Scientist: The target is an Oomycota exodeoxyribonuclease X-like C-terminal domain-containing protein: MSNILTFGKYKNQTIEEVYGKDVQYARWLRPQDILIGSKPDIKQFLEDKFKDSDNSYLMTWGKYKNHTIKWIHTTDKAYFQWLQKNDYVAKNCPKLKEALDTIDA

The starting nanobody, numbered sequentially, is: QLQLVESGGGLVQPGGSLRLSCEASGSTISDYDMAWYRQAPGKQRELVAWIGDDGSPLYADSVKGRFTISRDNAKNTVYLQMNSLRPEDTAIYYCAAQDKYSPGGMDHWGKGTPVTVSS

This is the structural model for those sequences.
Amino acid sequence: MSNILTFGKYKNQTIEEVYGKDVQYARWLRPQDILIGSKPDIKQFLEDKFKDSDNSYLMTWGKYKNHTIKWIHTTDKAYFQWLQKNDYVAKNCPKLKEALDTIDA
Amino acid sequence: QLQLVESGGGLVQPGGSLRLSCEASGSTISDYDMAWYRQAPGKQRELVAWIGDDGSPLYADSVKGRFTISRDNAKNTVYLQMNSLRPEDTAIYYCAAQDKYSPGGMDHWGKGTPVTVSS
Repeated sequence: MSNILTFGKYKNQTIEEVYGKDVQYARWLRPQDILIGSKPDIKQFLEDKFKDSDNSYLMTWGKYKNHTIKWIHTTDKAYFQWLQKNDYVAKNCPKLKEALDTIDA
Repeated sequence: QLQLVESGGGLVQPGGSLRLSCEASGSTISDYDMAWYRQAPGKQRELVAWIGDDGSPLYADSVKGRFTISRDNAKNTVYLQMNSLRPEDTAIYYCAAQDKYSPGGMDHWGKGTPVTVSS
């Protein structure tokens, strides 16, 4: 299938599978013509998923999984503020905490 | 943790050659996909060459046939052989590594080595 990766850590997996389990990798892959330039189905999938996305921290869990925190900040400010003040995030998600604080800094 | 140090950059005439080295420390590169990026003044950083942990290389069209990426896991080192250099190859060259077991793309970056191609 033309949606199957032939390189890297997700070799022999579909781009749909990779998007579901490692959205950060999928976002990184989008501009990499050297890796996917000959794979139009992968390119189209990634363009459809990321064409309007920004480069801020991507949520991997919760209500807005696969949405960026900048998008959440503009779309659901109350949820963003809840994340910022959340003790679980402060204890267990240091990269997310830093990214949330950077947006409101 | 994996640290990457590039060397081998410098000033070279058009048509010349350079060999860049990226020496890793803190961990073995055996399980990493490795890459060279470059960033010309005023431009975005771009992927130039990629080599999988299995040794399989990929190249940007602009460097195919002129650049060769290789890895020597025993020396914990990645190389970029750059032949037939052109002024448009002028950039800072960065070594990067992608952790096989961590999410996301490139996880580790060197500080870069400058390459200038000029008469």

Colleague: Every structure and effect here comes from a computed prediction of the complex, with nothing measured.

Scientist: What do the binder mutations G52->L and L58->K in CDR2 and Q98->E in CDR3 do?

Colleague: Predicted affinity increases, making this the running best. Q98 rests against target Y25 and W28, whereas E98 lies along the target's G8 and K9 loop and hydrogen bonds to the K9 backbone and Y25. A carboxylate plausibly suits those donors. L52 grazes target T6 and K11, and K58 keeps target I34 but loses L35. Binder D33 also gains a hydrogen bond to the G8 backbone, and binder D53 a salt bridge to K11. No single mutation can take the credit.

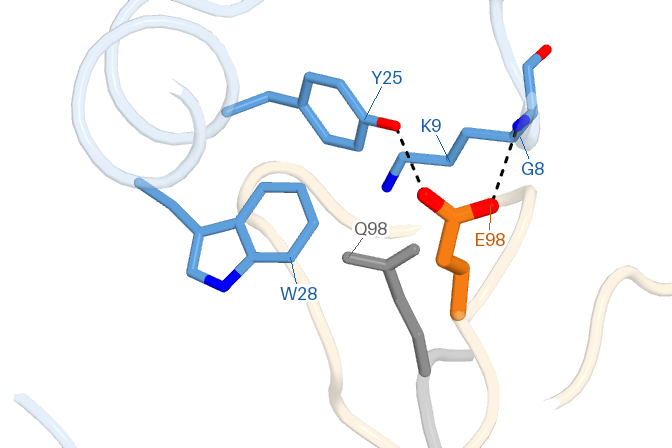
Q98->E beside target G8, K9, Y25 and W28, with the old side chain gray, the new one orange and the target blue. Only one of the repeated predictions is pictured each time, with dashes for its possible hydrogen bonds; the text counts only contacts that most of the models share.

Scientist: What about G105->P in CDR3?

Colleague: It is predicted to be neutral and is not kept. Glycine only skims target K9, Y25 and W28. The proline ring sits against the two aromatics, but that closer fit brings no evident gain.

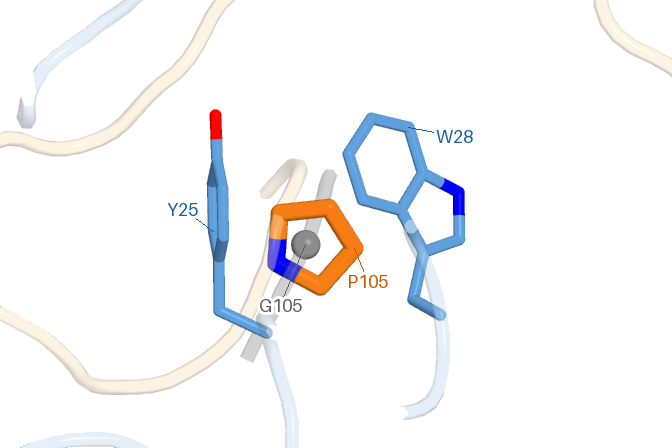
G105->P with target Y25 and W28.

Scientist: And W50->Q and D54->G in CDR2, with E98->R?

Colleague: Predicted binding is far weaker than for the running best, and no reliable complex emerges. W50 normally covers target W28 and L35, a hydrophobic surface that glutamine probably suits poorly. Arginine cannot accept hydrogen bonds as E98 does, and would bring positive charge near target K9. D54 has only a marginal contact with target K11 to lose.

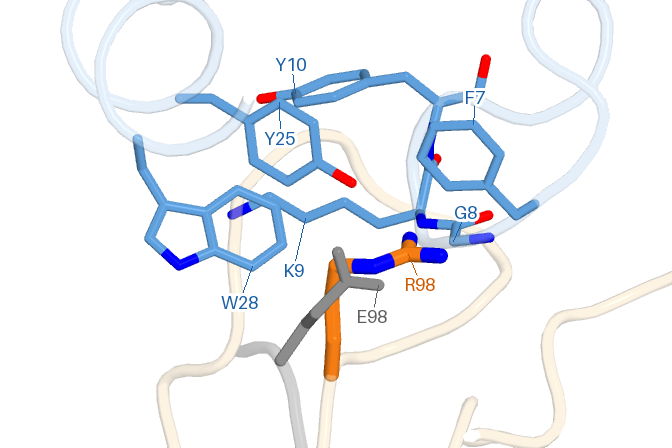
E98->R laid onto the earlier pose, near target G8, K9, Y25 and W28.

Scientist: How does W50->P fare with E98->S and P103->R in CDR3?

Colleague: That variant is predicted to bind much worse, and its placement is uncertain. Proline removes W50's broad aromatic face and may distort the strand, while serine is probably too short to reach E98's partners. P103 lightly touches target K9 and D22, but arginine's own effect there cannot be separated out.

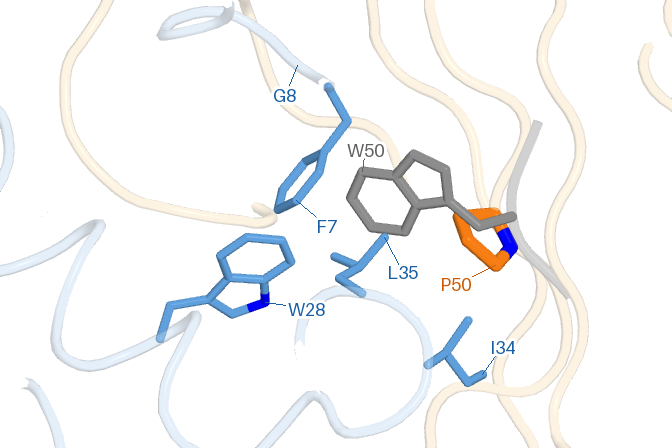
W50->P with target F7, W28, I34 and L35.

Scientist: What happens with G104->E and G105->Y in CDR3?

Colleague: Predicted affinity decreases sharply, leaving no trustworthy pose. In the running best, the G104 backbone hydrogen bonds to target K9 and D22. Replacing both glycines may crowd this turn or alter its shape, and glutamate could repel D22.

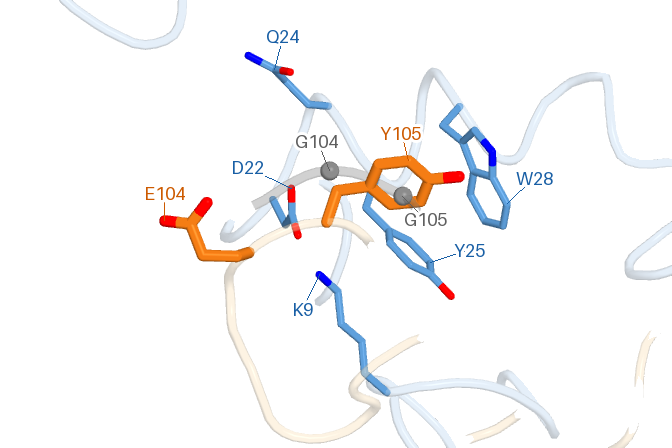
G104->E and G105->Y laid onto the earlier pose, near target K9, D22, Y25 and W28.

Scientist: And E98->Q with P103->S?

Colleague: The pair is predicted to be strongly deleterious, with no dependable binding geometry. Glutamine has glutamate's length but lacks its charge, which may weaken the bonds to the target's K9 backbone and Y25. Yet the starting design docks with Q98, so losing proline's stiffness at 103 may matter too.

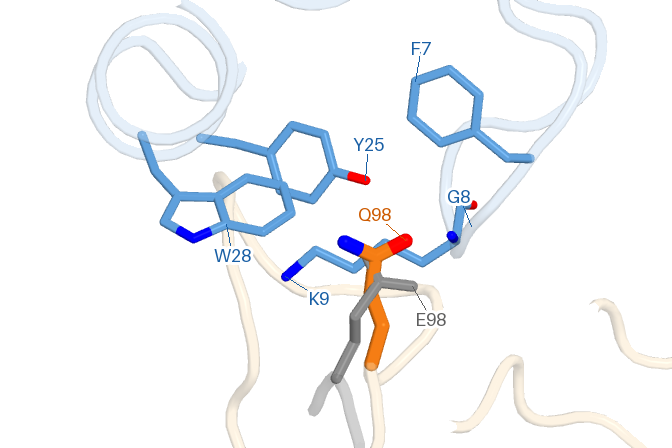
E98->Q laid onto the earlier pose, beside target G8, K9, Y25 and W28.

Scientist: What does Y101->D in CDR3 do alone?

Colleague: Predicted affinity is higher, and the mutation joins the running best. Neither residue makes a lasting contact with the target, although binder M106 now leans on target W28. The effect may be indirect, through loop shape or attraction to nearby target lysines, but the contacts leave it unsettled.

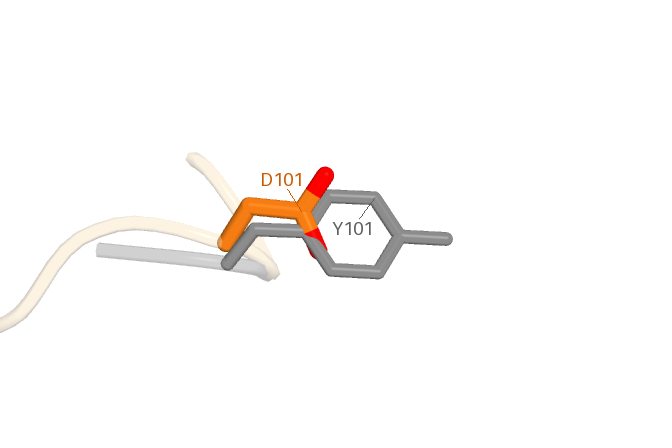
Y101->D, with no target residue close enough to draw.

Scientist: How about L52->N, E98->Q and G105->P together?

Colleague: Predicted binding is much weaker, and the binder cannot be placed reliably. L52 only brushes target T6 and K11, and G105->P alone is neutral in its earlier trial. Suspicion therefore falls on E98->Q, which again removes the charge facing the target's K9 backbone and Y25, though this trial does not isolate it.

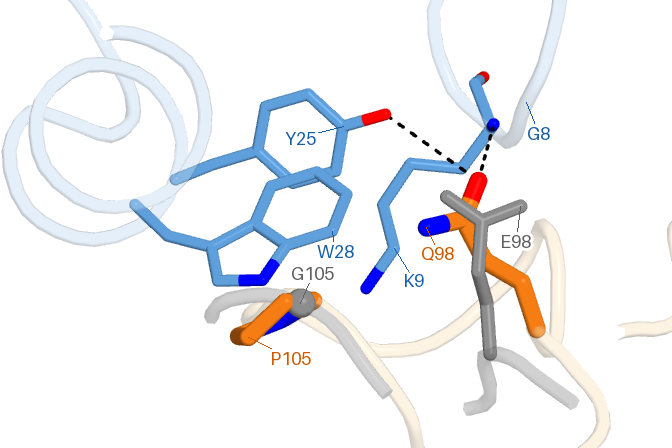
E98->Q and G105->P with target G8, K9, Y25 and W28.

Scientist: What comes of S102->N, P103->L and G105->Y, all in CDR3?

Colleague: Predicted affinity is far lower, with no credible pose to inspect. S102 bonds to target K9 through its backbone, which asparagine could also do, and P103 makes little contact. Tyrosine at 105 now features in two large losses, suggesting it is too bulky beside target Y25 and W28, where the smaller proline fits.

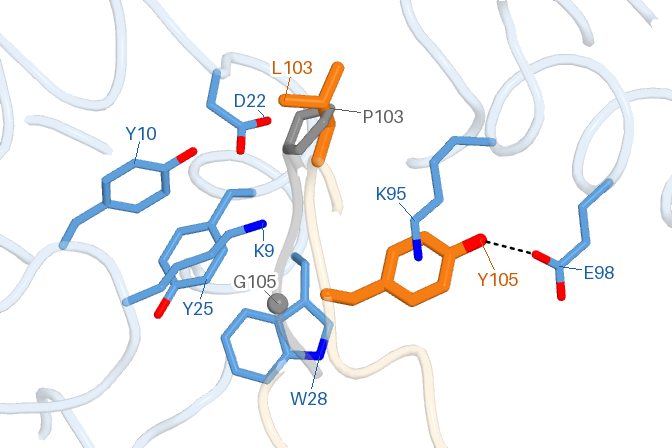
G105->Y and P103->L near target K9, D22, Y25 and W28.

Scientist: And S102->L by itself?

Colleague: Predicted affinity is essentially unchanged, so the running best keeps serine. Both residues make the same backbone hydrogen bond to target K9, which probably explains why this swap of side chains matters so little.

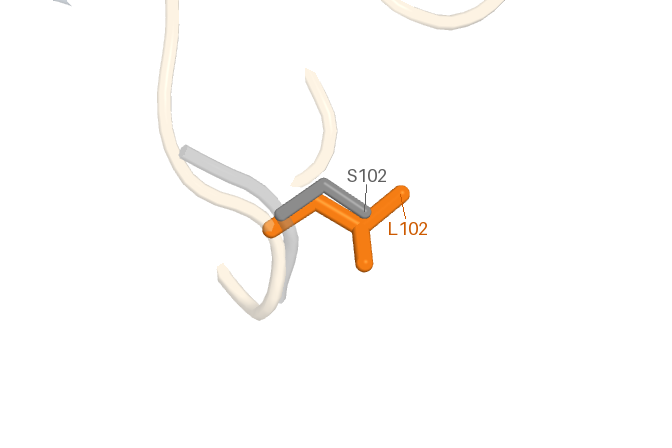
S102->L, with no target residue near enough to show.

Scientist: What about Y32->D in CDR1 with D107->N in CDR3?

Colleague: This design is predicted to bind better, and both mutations carry forward. Position 32 has no stable target contact before or after, and N107 gives up the salt bridge that D107 makes to target K95. Elsewhere, binder D33 settles against target G8, and binder P103 against target Q24. A subtle reseating may outweigh the lost bridge, but it is unclear which mutation helps.

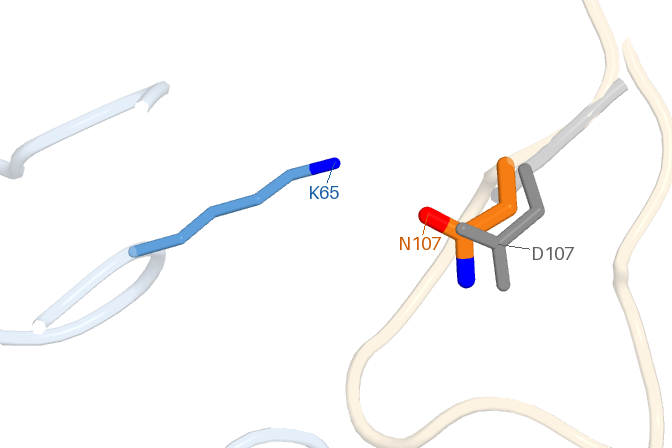
D107->N near target K65, with the old binder laid onto the new pose.

Scientist: Suppose S102->L, P103->L and G105->P are combined?

Colleague: The combination is predicted to be beneficial and becomes the running best. L102 retains the backbone bond to target K9, L103 lies against target D22 where proline meets Q24, and P105 rests on target Y25 and W28. The mutations at 102 and 105 are each neutral on earlier designs, so the gain may come from L103 or from the three shaping the loop together. It also suggests that L103 alone does not explain the loss seen alongside N102 and Y105.

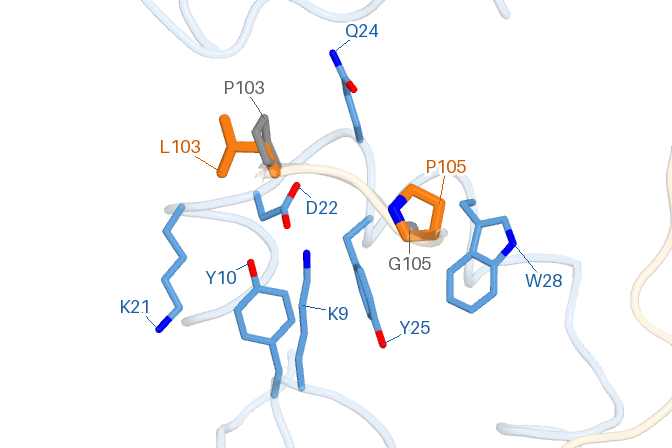
P103->L and G105->P near target D22, Q24, Y25 and W28, with the old binder laid onto the new pose.

Scientist: What follows from E98->D, L103->I and G104->K?

Colleague: Predicted affinity decreases greatly, and the binder shifts on the target. D98 still touches target G8 but loses the hydrogen bonds to K9 and Y25, suggesting that charge without glutamate's reach is insufficient. I103 and K104 hold no steady contacts, and binder D99 loses its backbone bond to K9. A lysine in place of glycine could also be what displaces the loop.

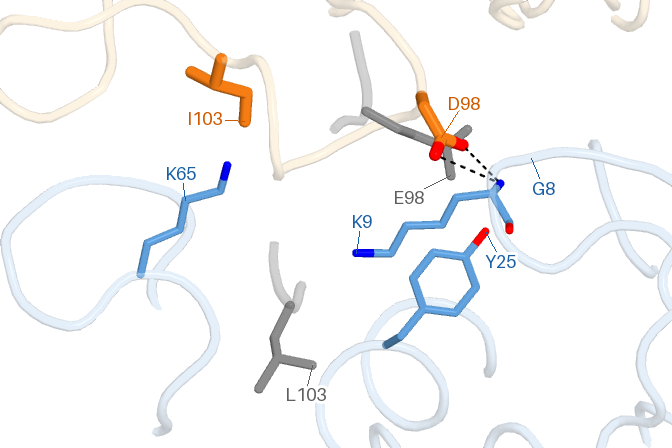
E98->D and L103->I near target G8, K9, Y25 and K65, with the old binder laid onto the new pose.

Scientist: And L52->W and D53->S in CDR2, with L102->I?

Colleague: These are predicted to be highly deleterious, and the docking becomes uncertain. Serine cannot replace D53's salt bridge to target K11, and tryptophan may crowd the spot where L52 just reaches target T6. Isoleucine branches close to the backbone and might disturb position 102's bond to target K9. Any of these could contribute.

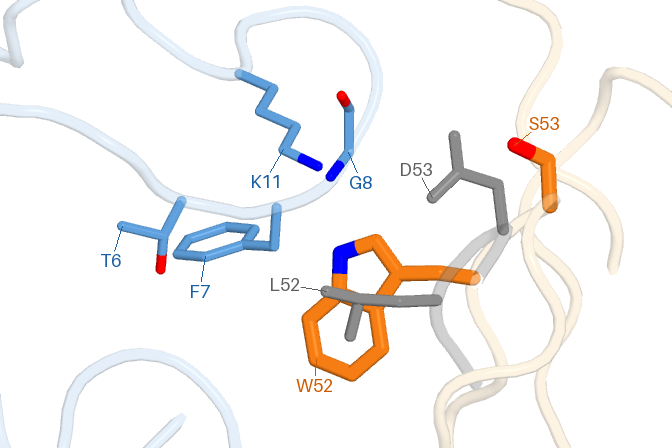
L52->W and D53->S with target T6, F7, G8 and K11.

Scientist: How do L52->N, K58->L and L103->P compare with the running best?

Colleague: Predicted binding is weaker, so they are dropped. N52 gains hydrogen bonds to the target's T6 backbone and K11, binder D33 forms a salt bridge to K11, and binder W50 meets target F7. However, K58 by now contacts target I34 and L35, while L58 keeps only L35, and P103 loosens the contact with target D22. The lost packing may outweigh the new polar bonds, which must compete with water.

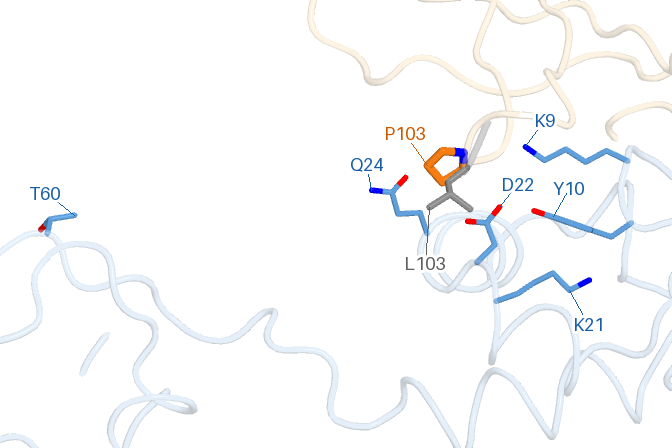
L103->P near target K9, K21, D22 and Q24.

Scientist: What about E98->I, L103->V and G104->L?

Colleague: The variant is predicted to bind far worse, with no convincing complex. Isoleucine's side chain cannot hydrogen bond to target K9 or Y25, valine has less reach toward target D22, and leucine may obstruct the close backbone approach of G104. Their separate shares are unknown.

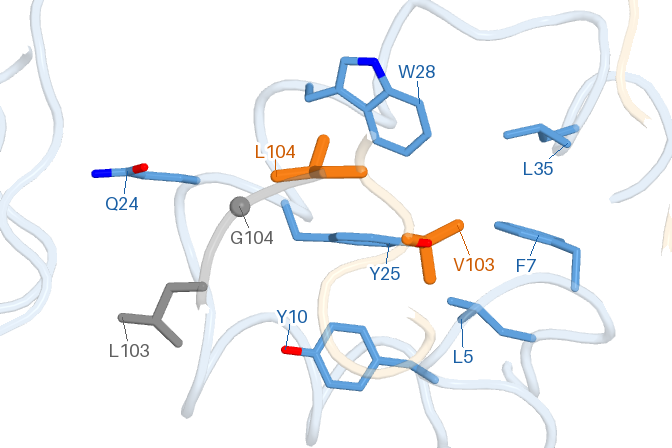
L103->V and G104->L laid onto the earlier pose, near target Y10, Q24, Y25 and W28.

Scientist: Which design is best overall?

Colleague: The one carrying Y32->D, G52->L, L58->K, Q98->E, Y101->D, S102->L, P103->L, G105->P and D107->N. Its predicted affinity is far higher than the starting design's, and its interface is modelled with confidence. Its sequence is: QLQLVESGGGLVQPGGSLRLSCEASGSTISDDDMAWYRQAPGKQRELVAWILDDGSPKYADSVKGRFTISRDNAKNTVYLQMNSLRPEDTAIYYCAAEDKDLLGPMNHWGKGTPVTVSS

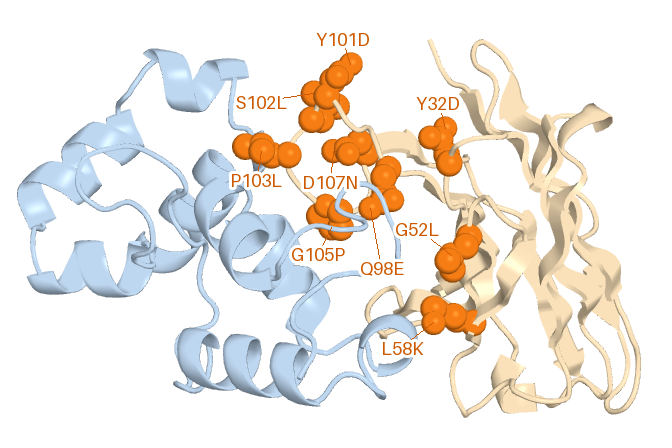
The whole final complex, with the target pale blue, the binder pale orange and side chains that differ from the start as orange spheres.

Scientist: So what does this target want from a binder?

Colleague: The predictions favor acidic side chains around the target's G8 to K11 loop. Binder E98 reaches the K9 backbone and nearby Y25, D33 bonds to the G8 backbone, and D53 pairs with K11. They also favor a CDR3 whose backbone meets target K9 at positions 99, 102 and 104, with G104 bonding to target D22 as well. Serine or leucine serves at 102, while leucine at 103 and proline at 105 fit well in combination.

On the target's helical W28, I34 and L35 surface, the favored design places hydrophobic W50 and framework L47 and A60, along with the long side chain of K58. Framework Y37 adds a hydrogen bond to W28.

The predictions argue against shortening or neutralizing binder E98, replacing W50, D53 or G104, and putting tyrosine at 105, although each of those warnings rests on mutations made in combination.